User: The target is a bacterial HD domain-containing protein: MNEKHAKLIAAMVRYDKGDAKRIQHFLKVHDLAATIGKLEKLNKDTQFILETAAIVHDIGIHVSEQKYGSSSGKYQEIEGPTEAQKLMEELGGYTEEQIGRVKYLIGHHHTYKNIEGMDYQILVEADFLVNIYEDEIKKDAVEHVKSNIFKTESGKQLLTDMYIEELF
The starting design is a 75-residue minibinder: QNLAKLNEPQLWEVFEDGLEAVDRHGVDVYAVMREARRLRREFRRMGNRSMAALVDIYLFLLSRVRRRIERNDSQ

In silico complex, binder last:
Amino acid sequence: MNEKHAKLIAAMVRYDKGDAKRIQHFLKVHDLAATIGKLEKLNKDTQFILETAAIVHDIGIHVSEQKYGSSSGKYQEIEGPTEAQKLMEELGGYTEEQIGRVKYLIGHHHTYKNIEGMDYQILVEADFLVNIYEDEIKKDAVEHVKSNIFKTESGKQLLTDMYIEELF
Amino acid sequence: QNLAKLNEPQLWEVFEDGLEAVDRHGVDVYAVMREARRLRREFRRMGNRSMAALVDIYLFLLSRVRRRIERNDSQ
Repeated sequence: MNEKHAKLIAAMVRYDKGDAKRIQHFLKVHDLAATIGKLEKLNKDTQFILETAAIVHDIGIHVSEQKYGSSSGKYQEIEGPTEAQKLMEELGGYTEEQIGRVKYLIGHHHTYKNIEGMDYQILVEADFLVNIYEDEIKKDAVEHVKSNIFKTESGKQLLTDMYIEELF
Repeated sequence: QNLAKLNEPQLWEVFEDGLEAVDRHGVDVYAVMREARRLRREFRRMGNRSMAALVDIYLFLLSRVRRRIERNDSQ
């Protein structure tokens, strides 16, 4: 694991202290995003941004609930990018380009239309892989997730192996 | 418009628009979910289990948006 990712994970666990479900969620999303990114052979800069965004992608939930009483997509789009920038600047060692792309991904990760970039696409796929389990989505419905949302071959294979294929 | 006559790509586009409307434009998520459940019932009555399962994904995504909205109302 990249040392910056380890430090970021520790900071996010502290940021979400007491909320084990949210912490477990972003740990799983990061692991699956990192896996798909490696299998899709992303260059190191894109892989770094993807993994960073996956770790912090839900950072806006808590502040949105505090400020607006809601964590709807419109409030997270406003607050998440700001919170991520603050945390990344506090930790140090991130470029402006890295922070800017992470902010963009966080602000759009609930939008399934016009996904631009493999980092964005893989983040959406990883988040779905976790949400299907957490929300107990049935196999028949998972087939439609595969056909309408997933684009990477690695993500589709993981989806298939996790939720569609069965042990004999 | 009769949504049960749409093919899967056409219906999915409607669902993407509906999700954006409830999440970003303040459209009533409960009303949208009621219409989605009605559509699922219609597909089931027609014996179209595949398209009913597509509506299940829409309802799943709508319920995620609803849960975010309902945290507003808990206070």
Where do they meet?

Expert: Mainly along binder helices 1 and 3. The binder's W12, L54, I57, F60 and L61 cover a partly hydrophobic target surface that includes Y112, F128, I137, H144, V145 and I149, with polar contacts around it. All structures and binding effects here are computed by a model rather than measured. Each trial is compared with the parent, the best design so far.

User: Is E8→W/R68→N likely to strengthen binding?

Expert: No, it probably weakens it. In the parent, E8 hydrogen-bonds to the target's H144, S147 and N148, while R68 holds the target's S70–S72 loop. Tryptophan cannot accept hydrogen bonds as glutamate does, and asparagine is much shorter than arginine. Either could matter, but the variant cannot be placed reliably.

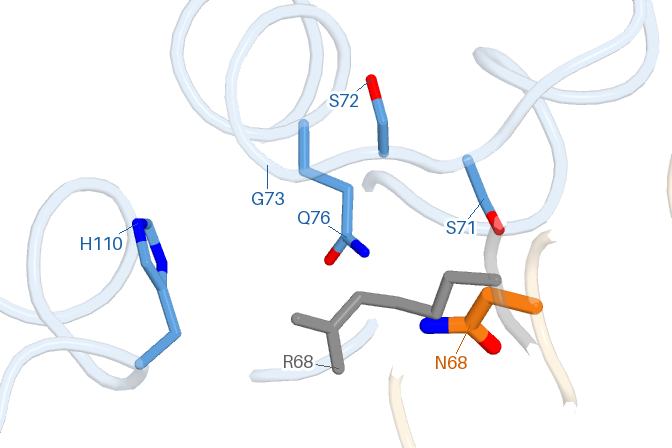
R68→N near target S71, S72 and H110, with the old side chain gray, the new one orange and target residues blue. Only one of the repeated predictions is pictured each time, with dashes for its possible hydrogen bonds; the text counts only contacts that most of the models share.

User: Characterise the effect of F60→R/L61→M on binding.

Expert: Unfavourable: predicted binding suffers. The parent's F60 rests on target N131, D135 and I137, and its L61 on target Y112 and F128. The new arrangement is uncertain, though burying a charge at position 60 could be costly.

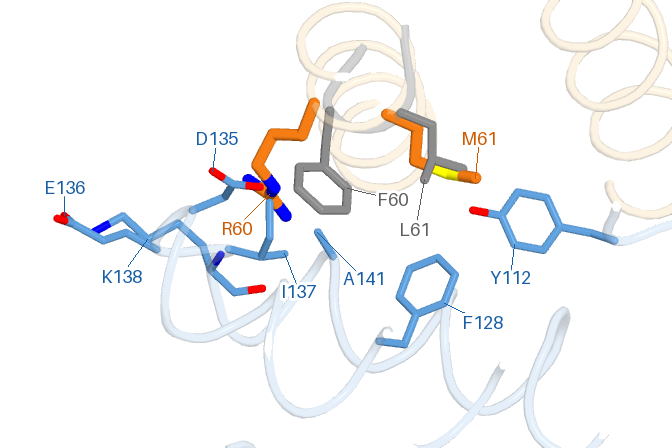
F60→R/L61→M laid onto the parent's pose, near target Y112, F128, D135 and I137.

User: Would D17→Q strengthen the binder's grip?

Expert: No, predicted binding stays roughly where it was, and the parent is kept. D17 forms a salt bridge with target K113, whereas glutamine finds no lasting partner, suggesting that the bridge contributes little.

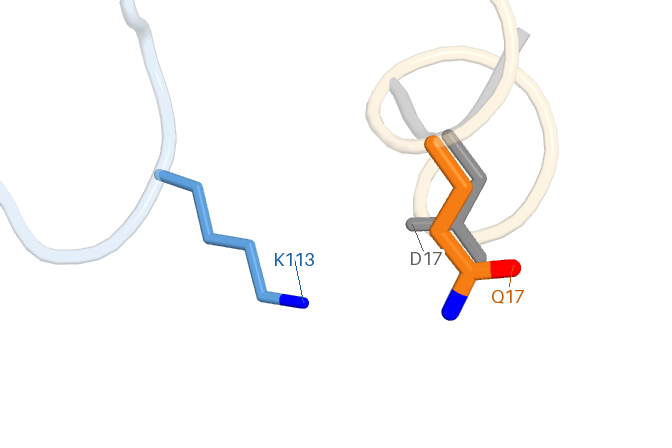
D17→Q beside target K113.

User: Is the effect of W12→N/A53→H on affinity positive, negative, or null?

Expert: Negative, as modelled. W12 lies against target N148 and I149, and A53 against target D140. Asparagine offers less packing surface and histidine may crowd its neighbours, but no dependable pose separates these possibilities.

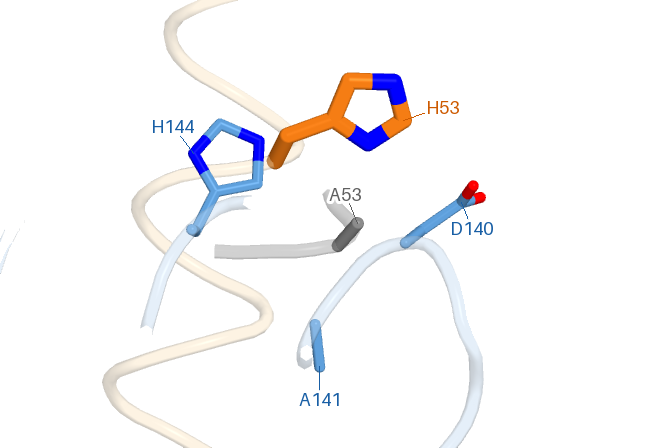
A53→H near target D140, A141 and H144.

User: Is E16→D/R68→K an improvement over the parent?

Expert: No, it is a predicted step backward. E16 only grazes target Y112 and K113, while R68 hydrogen-bonds to target S70 and S71. Both edits preserve charge, so reach or shape may matter, although the new contacts are unresolved.

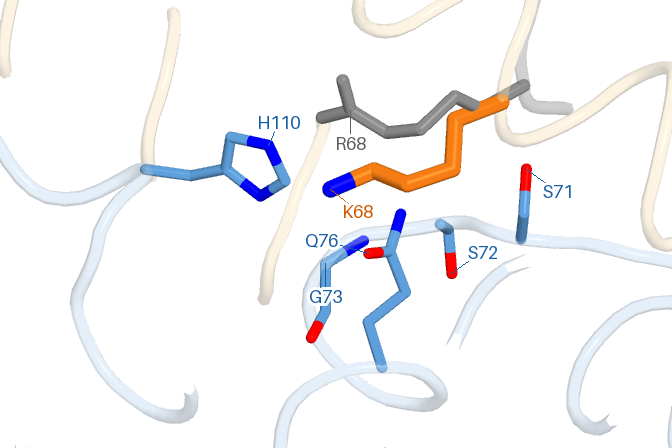
R68→K laid onto the parent's pose, near target S71, S72 and H110.

User: Is E8→Q/W12→V likely to strengthen binding?

Expert: No, weaker binding is expected. E8 and W12 both engage the target helix carrying N148. Losing the charge could weaken E8's hydrogen bonds, and valine covers less than tryptophan, but the model settles on no clear placement.

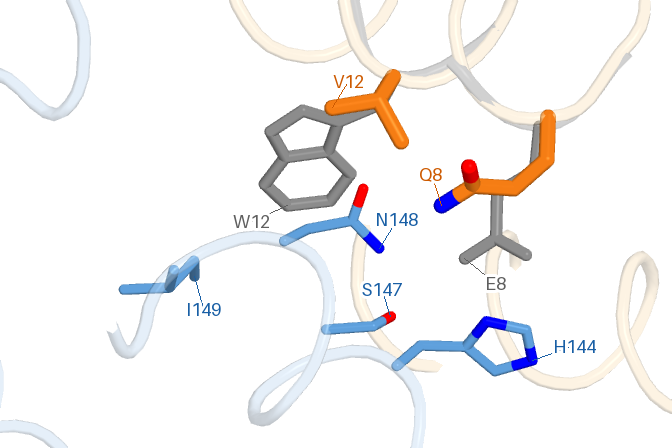
E8→Q/W12→V laid onto the parent's pose, near target H144, S147, N148 and I149.

User: Characterise the effect of D17→Y/L61→I.

Expert: Unfavourable: computed binding suffers, and the pose is uncertain. Tyrosine cannot keep the salt bridge to target K113, and isoleucine may fit target Y112 and F128 less well than leucine. Since D17→Q is neutral, the lost charge alone is an unlikely cause.

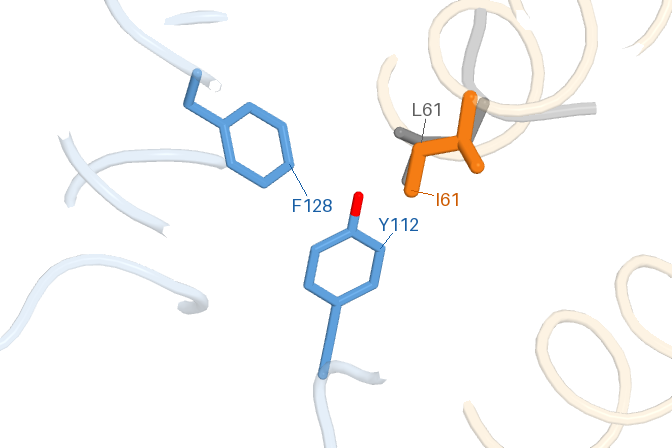
L61→I beside target Y112 and F128.

User: Would I57→M strengthen the grip?

Expert: Yes, predicted binding strengthens greatly, and this becomes the parent. Isoleucine touches target A141 and V145, whereas methionine reaches H144, V145 and I149. Its longer, flexible chain plausibly fits this helix face better. The binder's F60 also gains packing against target I132, and its D23 and R68 gain backbone hydrogen bonds, although its S50 loses a bond to target H144.

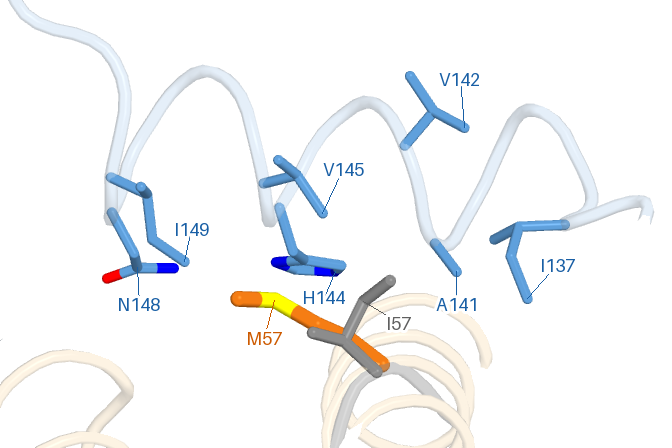
I57→M among target A141, H144, V145 and I149.

User: Is the effect of R49→K/F60→Y on affinity positive, negative, or null?

Expert: Strongly negative, by prediction. Position 49 makes no steady contact either way, so suspicion falls on 60. Tyrosine gains a hydrogen bond to target D135 but gives up packing against F128, N131 and I132, perhaps because its hydroxyl displaces the ring. The binder's D23 also loses backbone bonds to target G73 and K74.

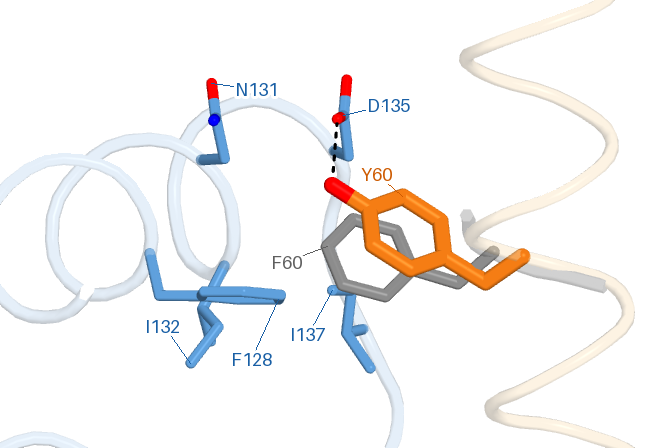
F60→Y among target F128, N131, I132, D135 and I137.

User: Is R24→Y/L54→F an improvement over the parent?

Expert: Yes, a predicted improvement, and both edits carry forward. Y24 gives up arginine's salt bridge to target E77 and lies against G73, K74 and E77. F54 keeps leucine's contact with target H144 and adds N148, while the binder's W12 gains target Y112. Broader aromatic packing may explain the gain, but the credit cannot be divided.

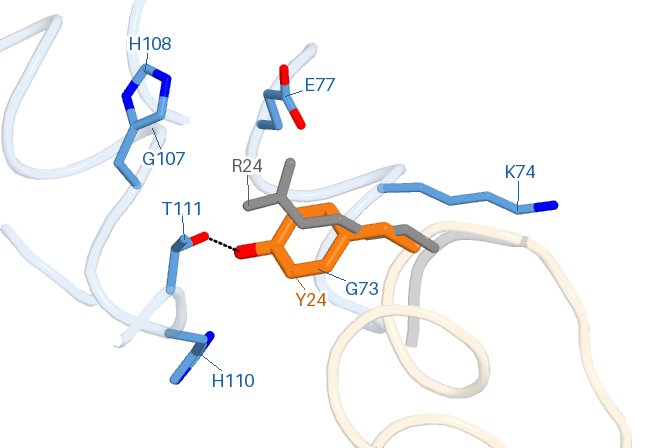
R24→Y near target G73, K74, E77 and T111.

User: Is F54→L/F60→A likely to strengthen binding?

Expert: No, the model expects it to weaken. L54 loses target N148, and A60 keeps only target I137 from the phenylalanine's pocket. The smaller side chains probably leave useful surface uncovered.

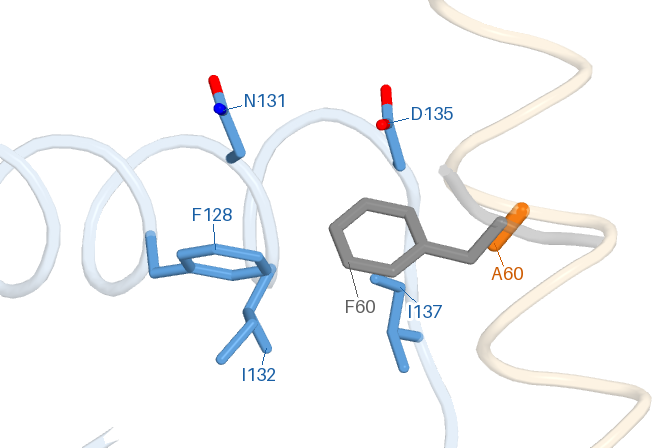
F60→A among target F128, I132 and I137.

User: Characterise the effect of F54→H.

Expert: Very unfavourable: predicted binding drops sharply. Histidine still meets target H144 but loses N148, and the binder's R64 loses a salt bridge to target E134. This single edit suggests that a nonpolar ring suits the position much better than a smaller, polar one.

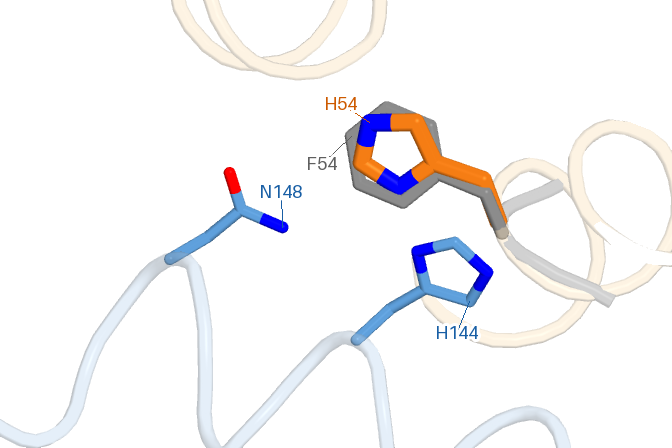
F54→H beside target H144 and N148.

User: Would E16→Q/M57→I strengthen the grip?

Expert: No, the modelled grip weakens. Position 16 shifts from target K113 to Y112, hydrogen-bonding to its backbone. I57 returns to target A141 and V145, losing H144 and I149. Given the result for I57→M alone, the reversal is the likelier cause.

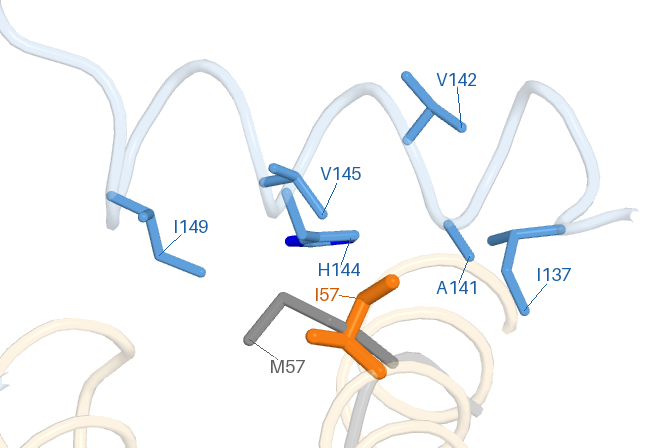
M57→I among target A141, H144, V145 and I149.

User: Is the effect of F60→W/R71→G on affinity positive, negative, or null?

Expert: Positive in the prediction, making this the parent. Tryptophan keeps phenylalanine's packing and adds a hydrogen bond to target D135, presumably through its ring NH. G71 only brushes target E65, where arginine packed, but the binder's I69 now bonds to target S70 and its D73 forms a salt bridge with target R22. Glycine may let the tail resettle, so either edit could be responsible.

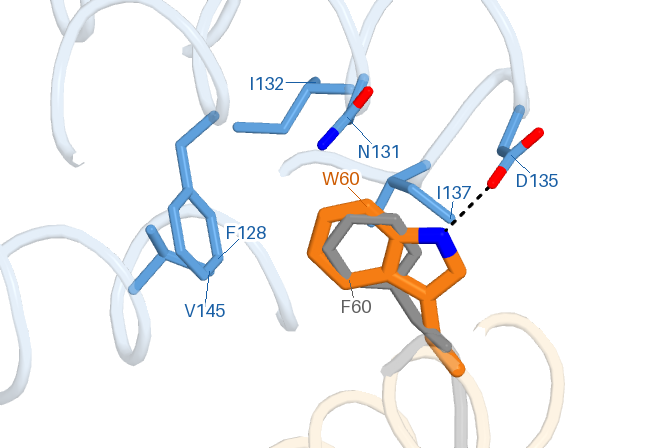
F60→W among target F128, N131, I132, D135 and I137.

User: Is W60→R/R64→H an improvement over the parent?

Expert: No, it is a large predicted step backward. R60 retains only target I137 from the pocket. H64 hydrogen-bonds to target D135 but lacks arginine's salt bridge there and its contact with N131. Both losses plausibly contribute.

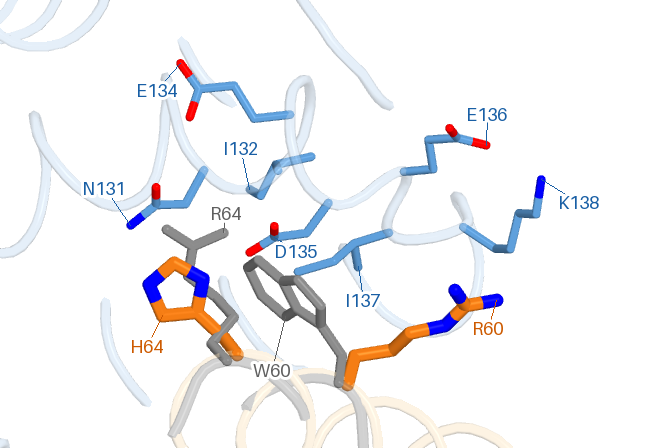
W60→R/R64→H near target N131, I132, D135 and I137.

User: Is S74→H/Q75→Y likely to strengthen binding?

Expert: No, it is predicted to be neutral, so the parent stays. H74 loses serine's hydrogen bonds to target E65, position 75 hardly reaches the target either way, and the binder's D73 loses some contacts. These tail contacts appear to count for little.

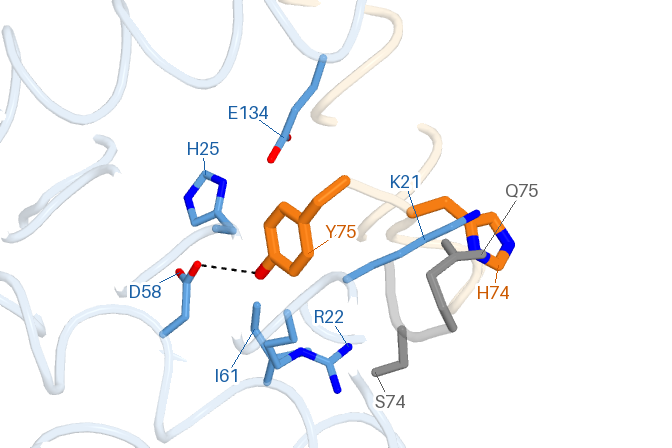
S74→H/Q75→Y with the parent laid onto the new pose, near target K21, R22 and E134.

User: Which design is best overall?

Expert: The one carrying R24→Y/L54→F/I57→M/F60→W/R71→G, predicted to bind far better than the start: QNLAKLNEPQLWEVFEDGLEAVDYHGVDVYAVMREARRLRREFRRMGNRSMAAFVDMYLWLLSRVRRRIEGNDSQ

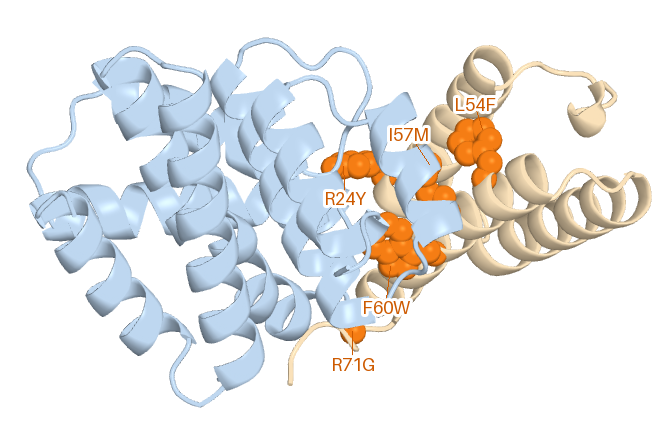
The final complex, with the target pale blue, the binder pale orange and side chains that differ from the start as orange spheres.

User: What does this target want from a binder?

Expert: The predictions favour large, mostly nonpolar side chains along binder helix 3. Single edits support methionine at 57, against target H144 and V145, and phenylalanine at 54, against target H144 and N148. Paired edits support tryptophan at 60, which fills the pocket by target F128, I132 and I137 while bonding to D135. The binder's Y24 and G71 are likewise supported only in pairs.

Around that core, the predictions favour keeping the binder's E8, R64 and R68 for polar contacts and W12 and L61 for packing, though none is tested alone. They disfavour histidine at 54, isoleucine at 57, and the variants with alanine, arginine or tyrosine at 60. Binder positions 17, 74 and 75 appear to offer more freedom.